# A minibinder for BetI_3

The binder covered a largely helical surface of BetI_3, a protein from Rhodobacterales. That surface mixed charged side chains with small nonpolar ones, and included a pair of histidines and a short loop rich in aspartate and arginine.

Target sequence: MDGSKPYHHGDLRAALLDAAEAELAESGVEGFSLRKVARRAGVSHAAPAHHFGDANGLLTALAAQGFERLVAMSEAADDPRAGARTRALIYGGAYVAFAVEHTALFRLCFSSGRPDYRDPALRIAADAAFERLAGFVAELDGRPTEWNAEGLRHSYAVWAVTHGLADLLSSGKMHHLSDLPPEARDRMVADLIATSLDAGSGHGPADD

Starting binder, 75 residues in three helices: SLDDLDLDDPDIKEALKLARYLVATYLKKSGKSSSGSESRIATTTKLLLRQYRFFKKQNGGNREAFIKKKKSQFQ

A model of the two together, with the target as the first chain:
């Protein structure tokens, strides 16, 4: 399906973000420019700057959309009736799927210094993505979430494993896993994330 | 855009108020022009609403605590 859409009924901001995502996927962060985005969207050369200020402003908005898409994918897959462990695993699966299916956005969100994390939309979107995982892990551990490094220890362990899988799979570094049938691959991904969920919940015995 | 928001909803009203505060603070500190600020505010409002709904489910739904947390994160 052609990624370019007629502008006559759409939100110009949304059209520019769609074009920006396509341009990022084609040119990478290094080749990204407002001129190329405007050309791809079929709009005035001035339109991106009016909406986003500069290239980094547009990449900042695009990164926020990336985190929003990750959360939306996790919500679409979520089972609210399930326990926290299952919901954390669903989130982890959605995270890996996001990285594989939307690799350019994934890399913009996690591997680029160009997005401005002081921008409220980006910072809120990024925090929401992490806090969703951290909320499930805290519930699994039977305690309220403490928003400091020590309180987030288990959440960081789960995130590191999940992110490592996402990064390695989306860059083609785990071909034995990526070559599995989709269902078997997804089960293996879930099993690997589950190790981090299960190991972290009891790893600090007080007297043992 | 802001035109898509149901301003009769108290949660949306509060999210919009918070979004306006956060965007204004960001623009002042960064020195950026107000060009596109309505779009930033609309986007920020929608993101705050989604995050508040998740926060509400996880933390018992204290709106004032959510607002306080968000304001402190941007200091």
């Amino acid at each position: 399906m052609d990624g370019s859409k007629p502008y006559h009924h759409g939100d110009l901001r949304a059209a520019l973000l769609d074009a920006a995502e396509a341009e990022l996927a084609e040119s990478g962060v290094e080749g990204f420019s407002l001129r190329k985005v405007a050309r791809r969207a079929g709009v005035s050369h001035a339109a991106p700057a009016h909406h986003f200020g500069d290239a980094n402003g547009l990449l900042t908005a695009l990164a926020a959309q990336g985190f929003e898409r990750l959360v939306a994918m996790s919500e679409a897959a979520d089972d609210p009736r399930a326990g926290a462990r299952t919901r954390a695993l669903i989130y982890g699966g959605a995270y890996v799927a996001f990285a594989v299916e939307h690799t350019a956005l994934f890399r913009l969100c996690f591997s680029s210094g160009r997005p401005d994390y002081r921008d409220p939309a980006l910072r809120i979107a990024a925090d929401a993505a992490f806090e969703r995982l951290a909320g499930f892990v805290a519930e699994l551990d039977g305690r309220p979430t403490e928003w400091n490094a020590e309180g987030l220890r288990h959440s960081y362990a789960v995130w590191a494993v999940t992110h490592g899988l996402a990064d390695l799979l989306s860059s083609g570094k785990m071909h034995h896993l990526s070559d599995l049938p989709p269902e078997a691959r997804d089960r293996m991904v879930a099993d690997l994330i589950a190790t981090s969920l299960d190991a972290g919940s009891g790893h600090g015995p007080a007297d043992d | 855009s802001l035109d898509d928001l149901d301003l009769d909803d108290p949660d949306i009203k509060e999210a919009l108020k918070l979004a306006r505060y956060l965007v204004a603070t960001y623009l002042k500190k960064s020195g950026k022009s107000s060009s596109g600020s309505e779009s930033r505010i609309a986007t920020t409002t929608k993101l705050l609403l989604r995050q508040y709904r998740f926060f509400k489910k996880q933390n018992g739904g204290n709106r004032e605590a959510f607002i306080k947390k968000k304001k402190s994160q941007f200091q």

All structures and binding outcomes here were computational estimates, and none was measured. Each step made substitutions in the baseline, meaning the best design up to that point, and was compared with it.

## The surface around target D119 and P120

Step 1 combined R40→K and Q58→S in binder helix 2, and predicted binding stayed about the same. Lysine kept arginine's salt bridge to target D119, suggesting that either positive side chain could serve. Q58 had only grazed target R87, G135, F136 and E139, and serine made no stable contact. Binder F54 also lost its packing against target R132. The baseline was kept.

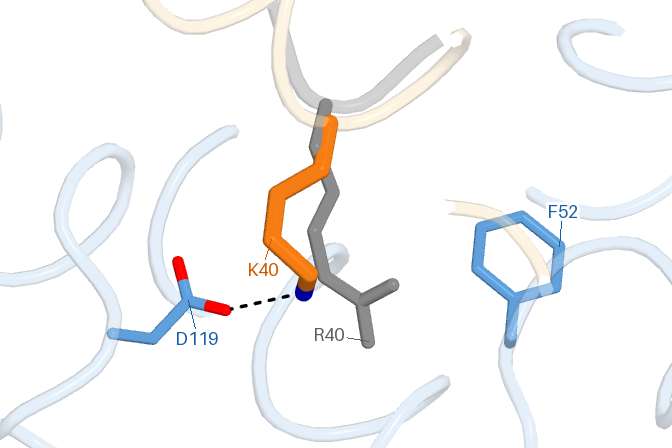
R40→K beside target F52 and D119, with the old side chain gray, the new one orange and target residues blue. Here and below, any dashes link polar atoms that lie close in one sampled model; a bond that most other predictions lack is treated as absent in the text.

In step 2, the F74→I variant showed essentially unchanged predicted binding. The phenylalanine in helix 3 had rested against target P120, R123 and I124, whereas the smaller isoleucine reached only R123. Binder Q73 gained a hydrogen bond to target E131, which may have offset the lost packing. F74 stayed.

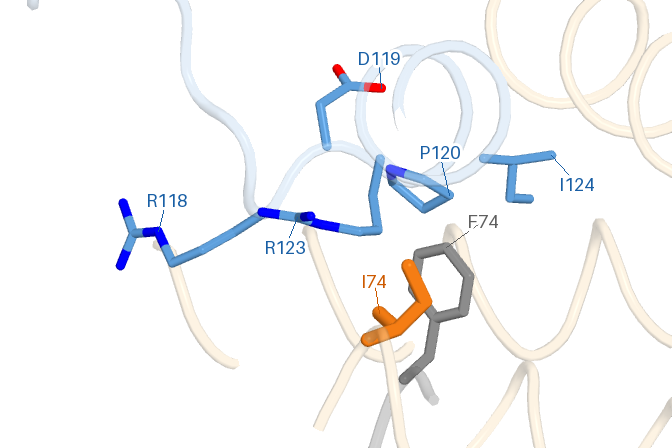
F74→I with target R118, D119, P120, R123 and I124.

## Helices 1 and 2 along the target face

Step 3 evaluated S39→E with T43→V, and this binder was predicted to bind more strongly than the baseline. Both original helix 2 residues had hydrogen bonded to target R13. Glutamate still packed against R13 and reached target H51 with a new hydrogen bond, while valine only brushed target R13 and A121. A negative charge plausibly suited the neighborhood of an arginine and a histidine, although this step could not separate the two substitutions. Both entered the baseline.

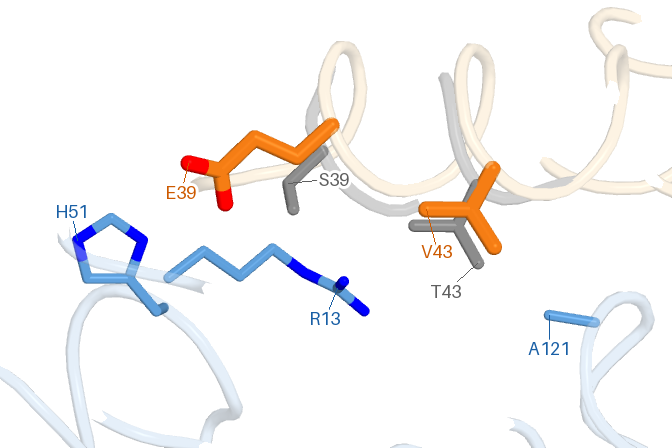
S39→E and T43→V with target R13, H51 and A121.

For step 4, Y26→H with L48→M, the computed outcome was negative for binding. In helix 1, Y26 had hydrogen bonded to target D116 and lain along the loop from there through R118, D119 and P120. Histidine kept that bond and added one to the R118 backbone, but no longer packed against D116. In helix 2, methionine touched target I124 as leucine had. The smaller ring or the more flexible methionine could have been responsible, and neither was kept.

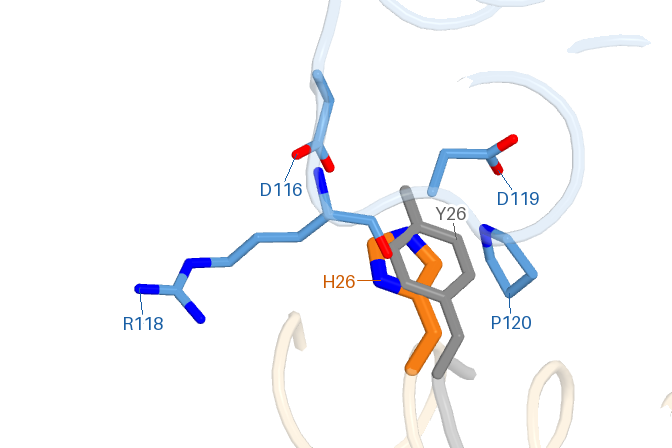
Y26→H with target D116, R118, D119 and P120.

Step 5 paired R50→Y with Q51→M in helix 2, and the variant was expected to bind about as well as the baseline. R50 had hardly reached the target, while tyrosine packed against target V71, E75 and A128 and hydrogen bonded to E75 and R132. Methionine gave up glutamine's hydrogen bond to target E131 and packed along D127, A128 and E131.

Elsewhere, binder F55 gained packing on target E131, but binder E39 lost its bond to target H51 and binder L47 lost contact with target A121. Gains and losses may have canceled, and the baseline was unchanged.

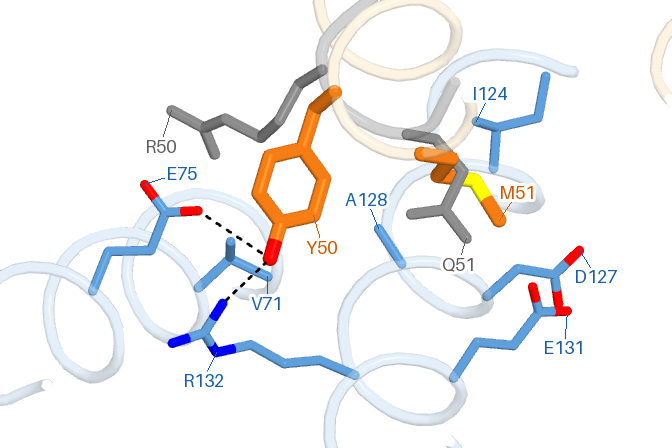
R50→Y and Q51→M with target V71, E75, I124, D127, A128, E131 and R132.

The E39→D variant of step 6 showed about the same computed binding. Aspartate retained the hydrogen bond to target H51 and the packing on R13, formed a salt bridge with R13, and both packed against and hydrogen bonded to target H9. These additions brought no clear benefit, suggesting that either acidic side chain was adequate. E39 remained.

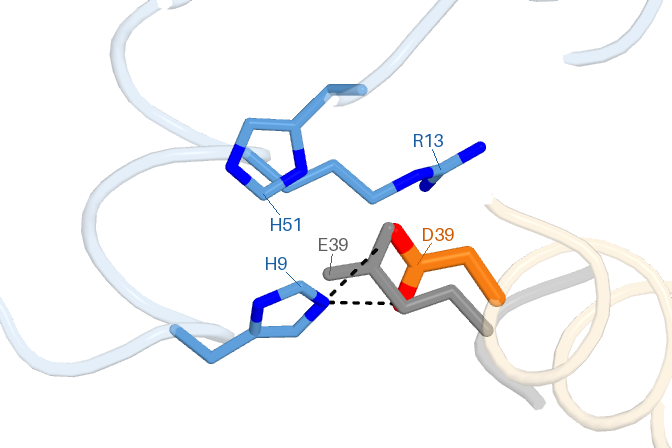
E39→D with target H9, R13 and H51.

## The binder loop and neighboring helices

Step 7 evaluated G36→N, which was predicted to bind more tightly than the baseline. The glycine, in the loop before helix 2, had made no lasting target contact. Asparagine, with its polar amide side chain, hydrogen bonded to the backbone of target H51 and probably helped anchor the loop. Binder Q73 also gained a bond to target E131, while binder L47 lost packing on target A125. N36 was carried forward.

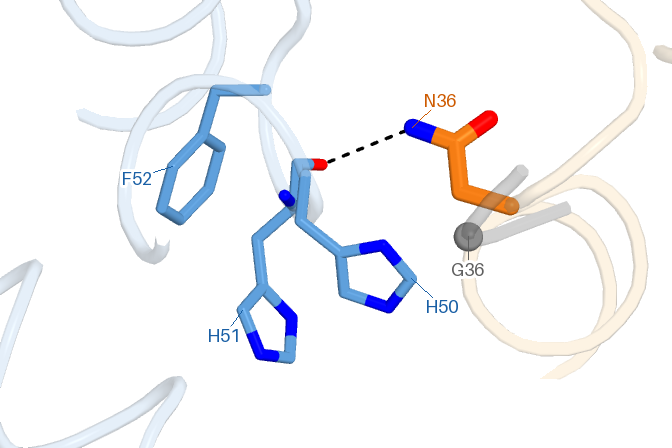
G36→N with target H50, H51 and F52.

Step 8 introduced E14→A and R50→H, with a positive computed outcome for binding. Position 14 in helix 1 had no stable contact with the target before or after. At position 50, arginine's salt bridge to target E75, present in this baseline, became a hydrogen bond from histidine. The shorter, less flexible side chain may have fitted better, or alanine may have favored helix formation, but the contacts did not settle the cause. Both joined the baseline.

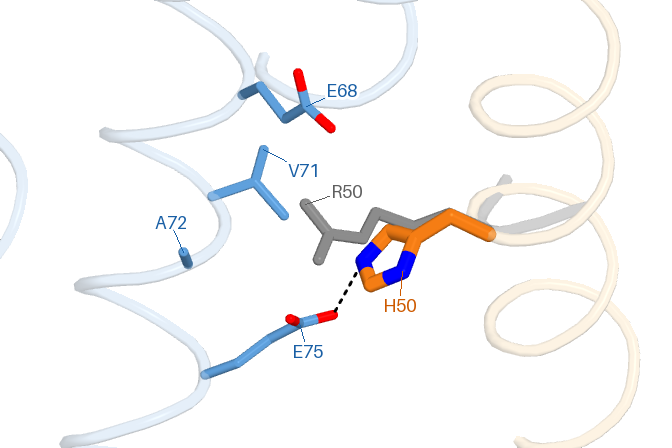
R50→H with target E68, V71, A72 and E75.

With L22→Y in step 9, the binder was expected to bind the target less well. Leucine in helix 1 had packed against target P120. Tyrosine kept that contact and extended to target I124, and binder Q58 gained a hydrogen bond to target E139. These contacts did not explain the decline, though a bulky ring with a polar tip may have fitted this nonpolar spot poorly. L22 was retained.

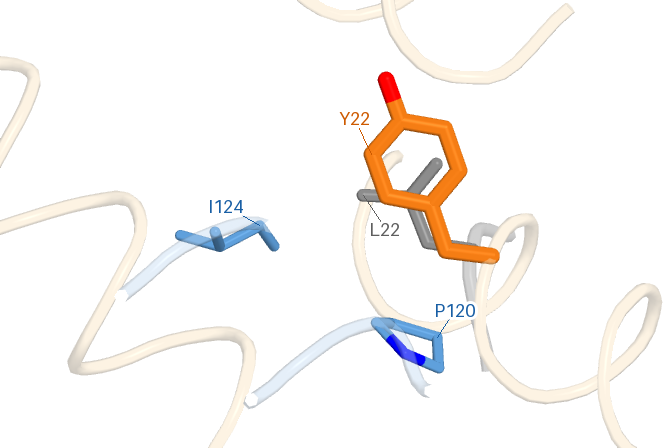
L22→Y with target P120 and I124.

In step 10, the S30→T variant showed little change in predicted binding. Serine in helix 1 had no persistent target contact, and threonine, larger by a methyl group, only skimmed target R118. The position seemed too peripheral for so small a change to matter, and S30 stayed.

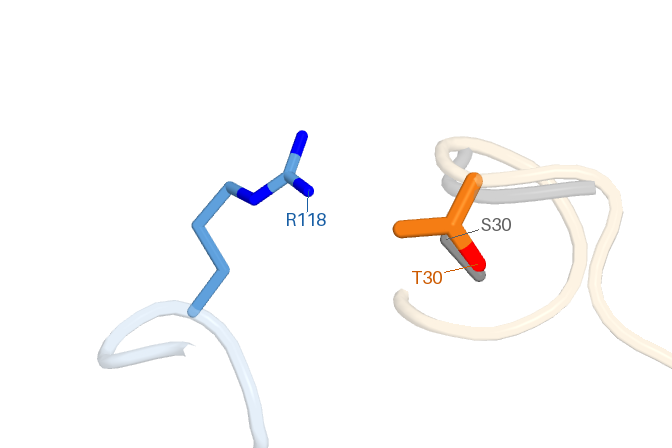
S30→T with target R118.

Step 11 evaluated N36→G with H50→R, restoring two starting residues, and this binder was predicted to bind far more weakly than the baseline. Glycine lost the hydrogen bond to the target H51 backbone, although binder S35 gained one to the backbone of target H50. Arginine replaced histidine's hydrogen bond to target E75 with salt bridges to E68 and E75.

Those charge pairs did not rescue the variant, nor did the A14 still present in the binder. The result agreed with the value of N36 seen in step 7, but did not isolate the share of binder H50. Both N36 and H50 were kept.

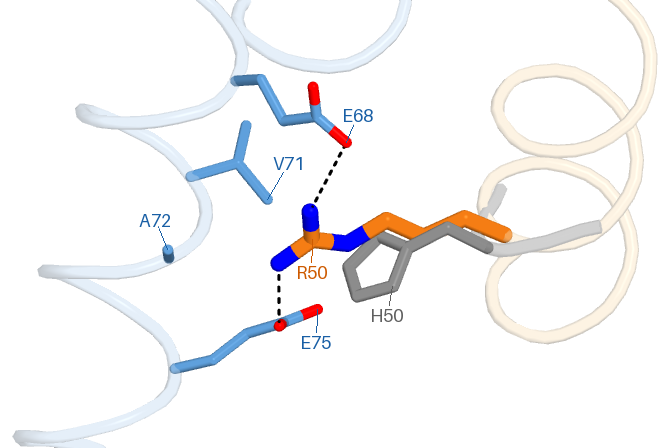
H50→R with target E68, V71, A72 and E75.

## Aromatic contacts and the target R13 site

For K69→F in step 12, the computed effect on binding was favorable. The helix 3 lysine had formed a salt bridge with target E131 and packed against target W147. Phenylalanine gave up the charge pair and packed against both. An aromatic ring likely suited the tryptophan better, and the salt bridge may have been dispensable because binder K70 also paired with E131. F69 entered the baseline.

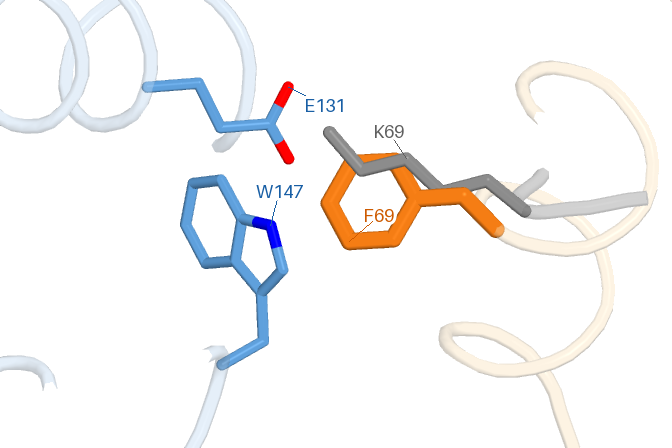
K69→F with target E131 and W147.

Step 13 made the reversal E39→S, and predicted binding fell. In this baseline, glutamate had packed against target R13, formed a salt bridge with it and hydrogen bonded to target H51. The short, neutral serine made only glancing contact with R13. Together with the tolerance of aspartate in step 6, this pointed to a preference for negative charge. E39 stayed.

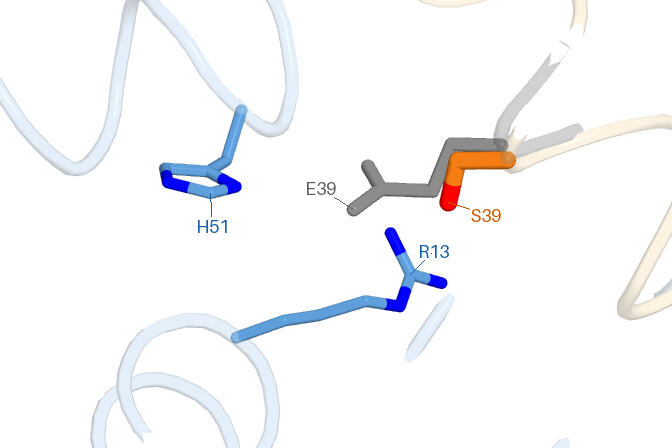
E39→S with target R13 and H51.

In step 14, the variant carrying L22→V and F54→V showed reduced predicted binding. Valine at position 22 still packed against target P120. In helix 2, F54 had lain against target R132 and F136, whereas valine lost both and scarcely touched target E75. The missing ring was the more visible explanation, but a cost from shortening L22 could not be excluded. Neither substitution was adopted.

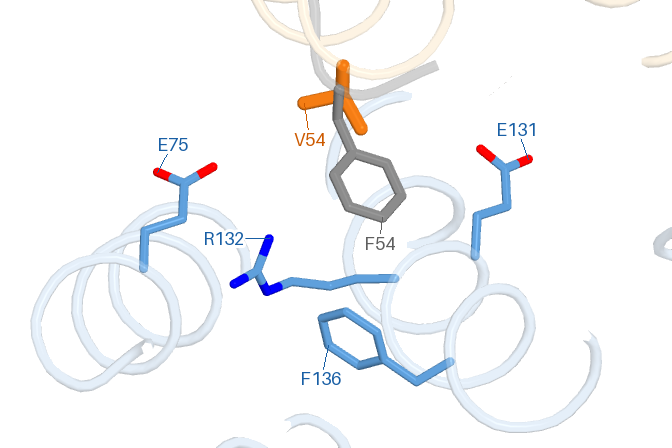
F54→V with target E75, E131, R132 and F136.

Step 15 evaluated Y26→T, which was predicted to bind much more weakly than the baseline. Threonine touched only target P120, losing tyrosine's hydrogen bond to D116 and its packing along D116, R118 and D119. Although threonine also carries a hydroxyl, it was apparently too short to span the loop, which histidine had largely managed in step 4. Y26 was retained.

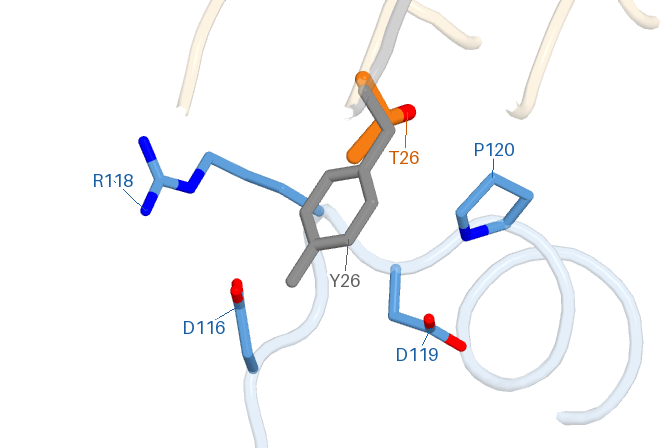
Y26→T with target D116, R118, D119 and P120.

## The whole interface

The best design was the baseline set in step 12, carrying E14→A, G36→N, S39→E, T43→V, R50→H and K69→F. It was predicted to bind far better than the starting binder, and its interface was modelled with confidence.

Final binder: SLDDLDLDDPDIKAALKLARYLVATYLKKSGKSSSNSEERIAVTTKLLLHQYRFFKKQNGGNREAFIKFKKSQFQ

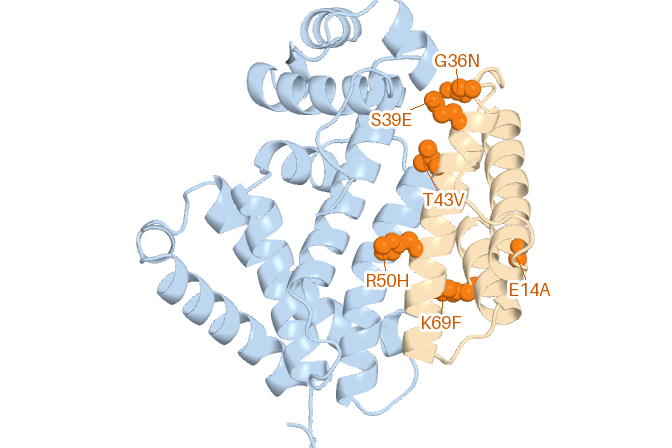
The final complex, with the target pale blue, the binder pale orange and side chains that differ from the start as orange spheres.

The predictions favored a large ring with a hydrogen-bonding tip at binder position 26, where tyrosine covered the target loop from D116 to P120. They also favored asparagine at 36 against the target H51 backbone, an acidic residue at 39 by target R13 and H51, and phenylalanine at 69 against target W147. Support for binder F54 on target R132 and F136, and for binder H50 at target E75, came only from paired substitutions.

Around these sites, binder L22, L47, L48 and F74 supplied nonpolar packing, R40 paired with target D119, and Q51, K70 and Q73 made polar contacts with target E131. The modelled binding tolerated the changes tried at binder positions 30, 40, 58 and 74. The predictions argued against threonine at 26, glycine at 36, serine at 39 and tyrosine at 22, and gave no reason to assume that extra contacts or salt bridges alone would improve a design.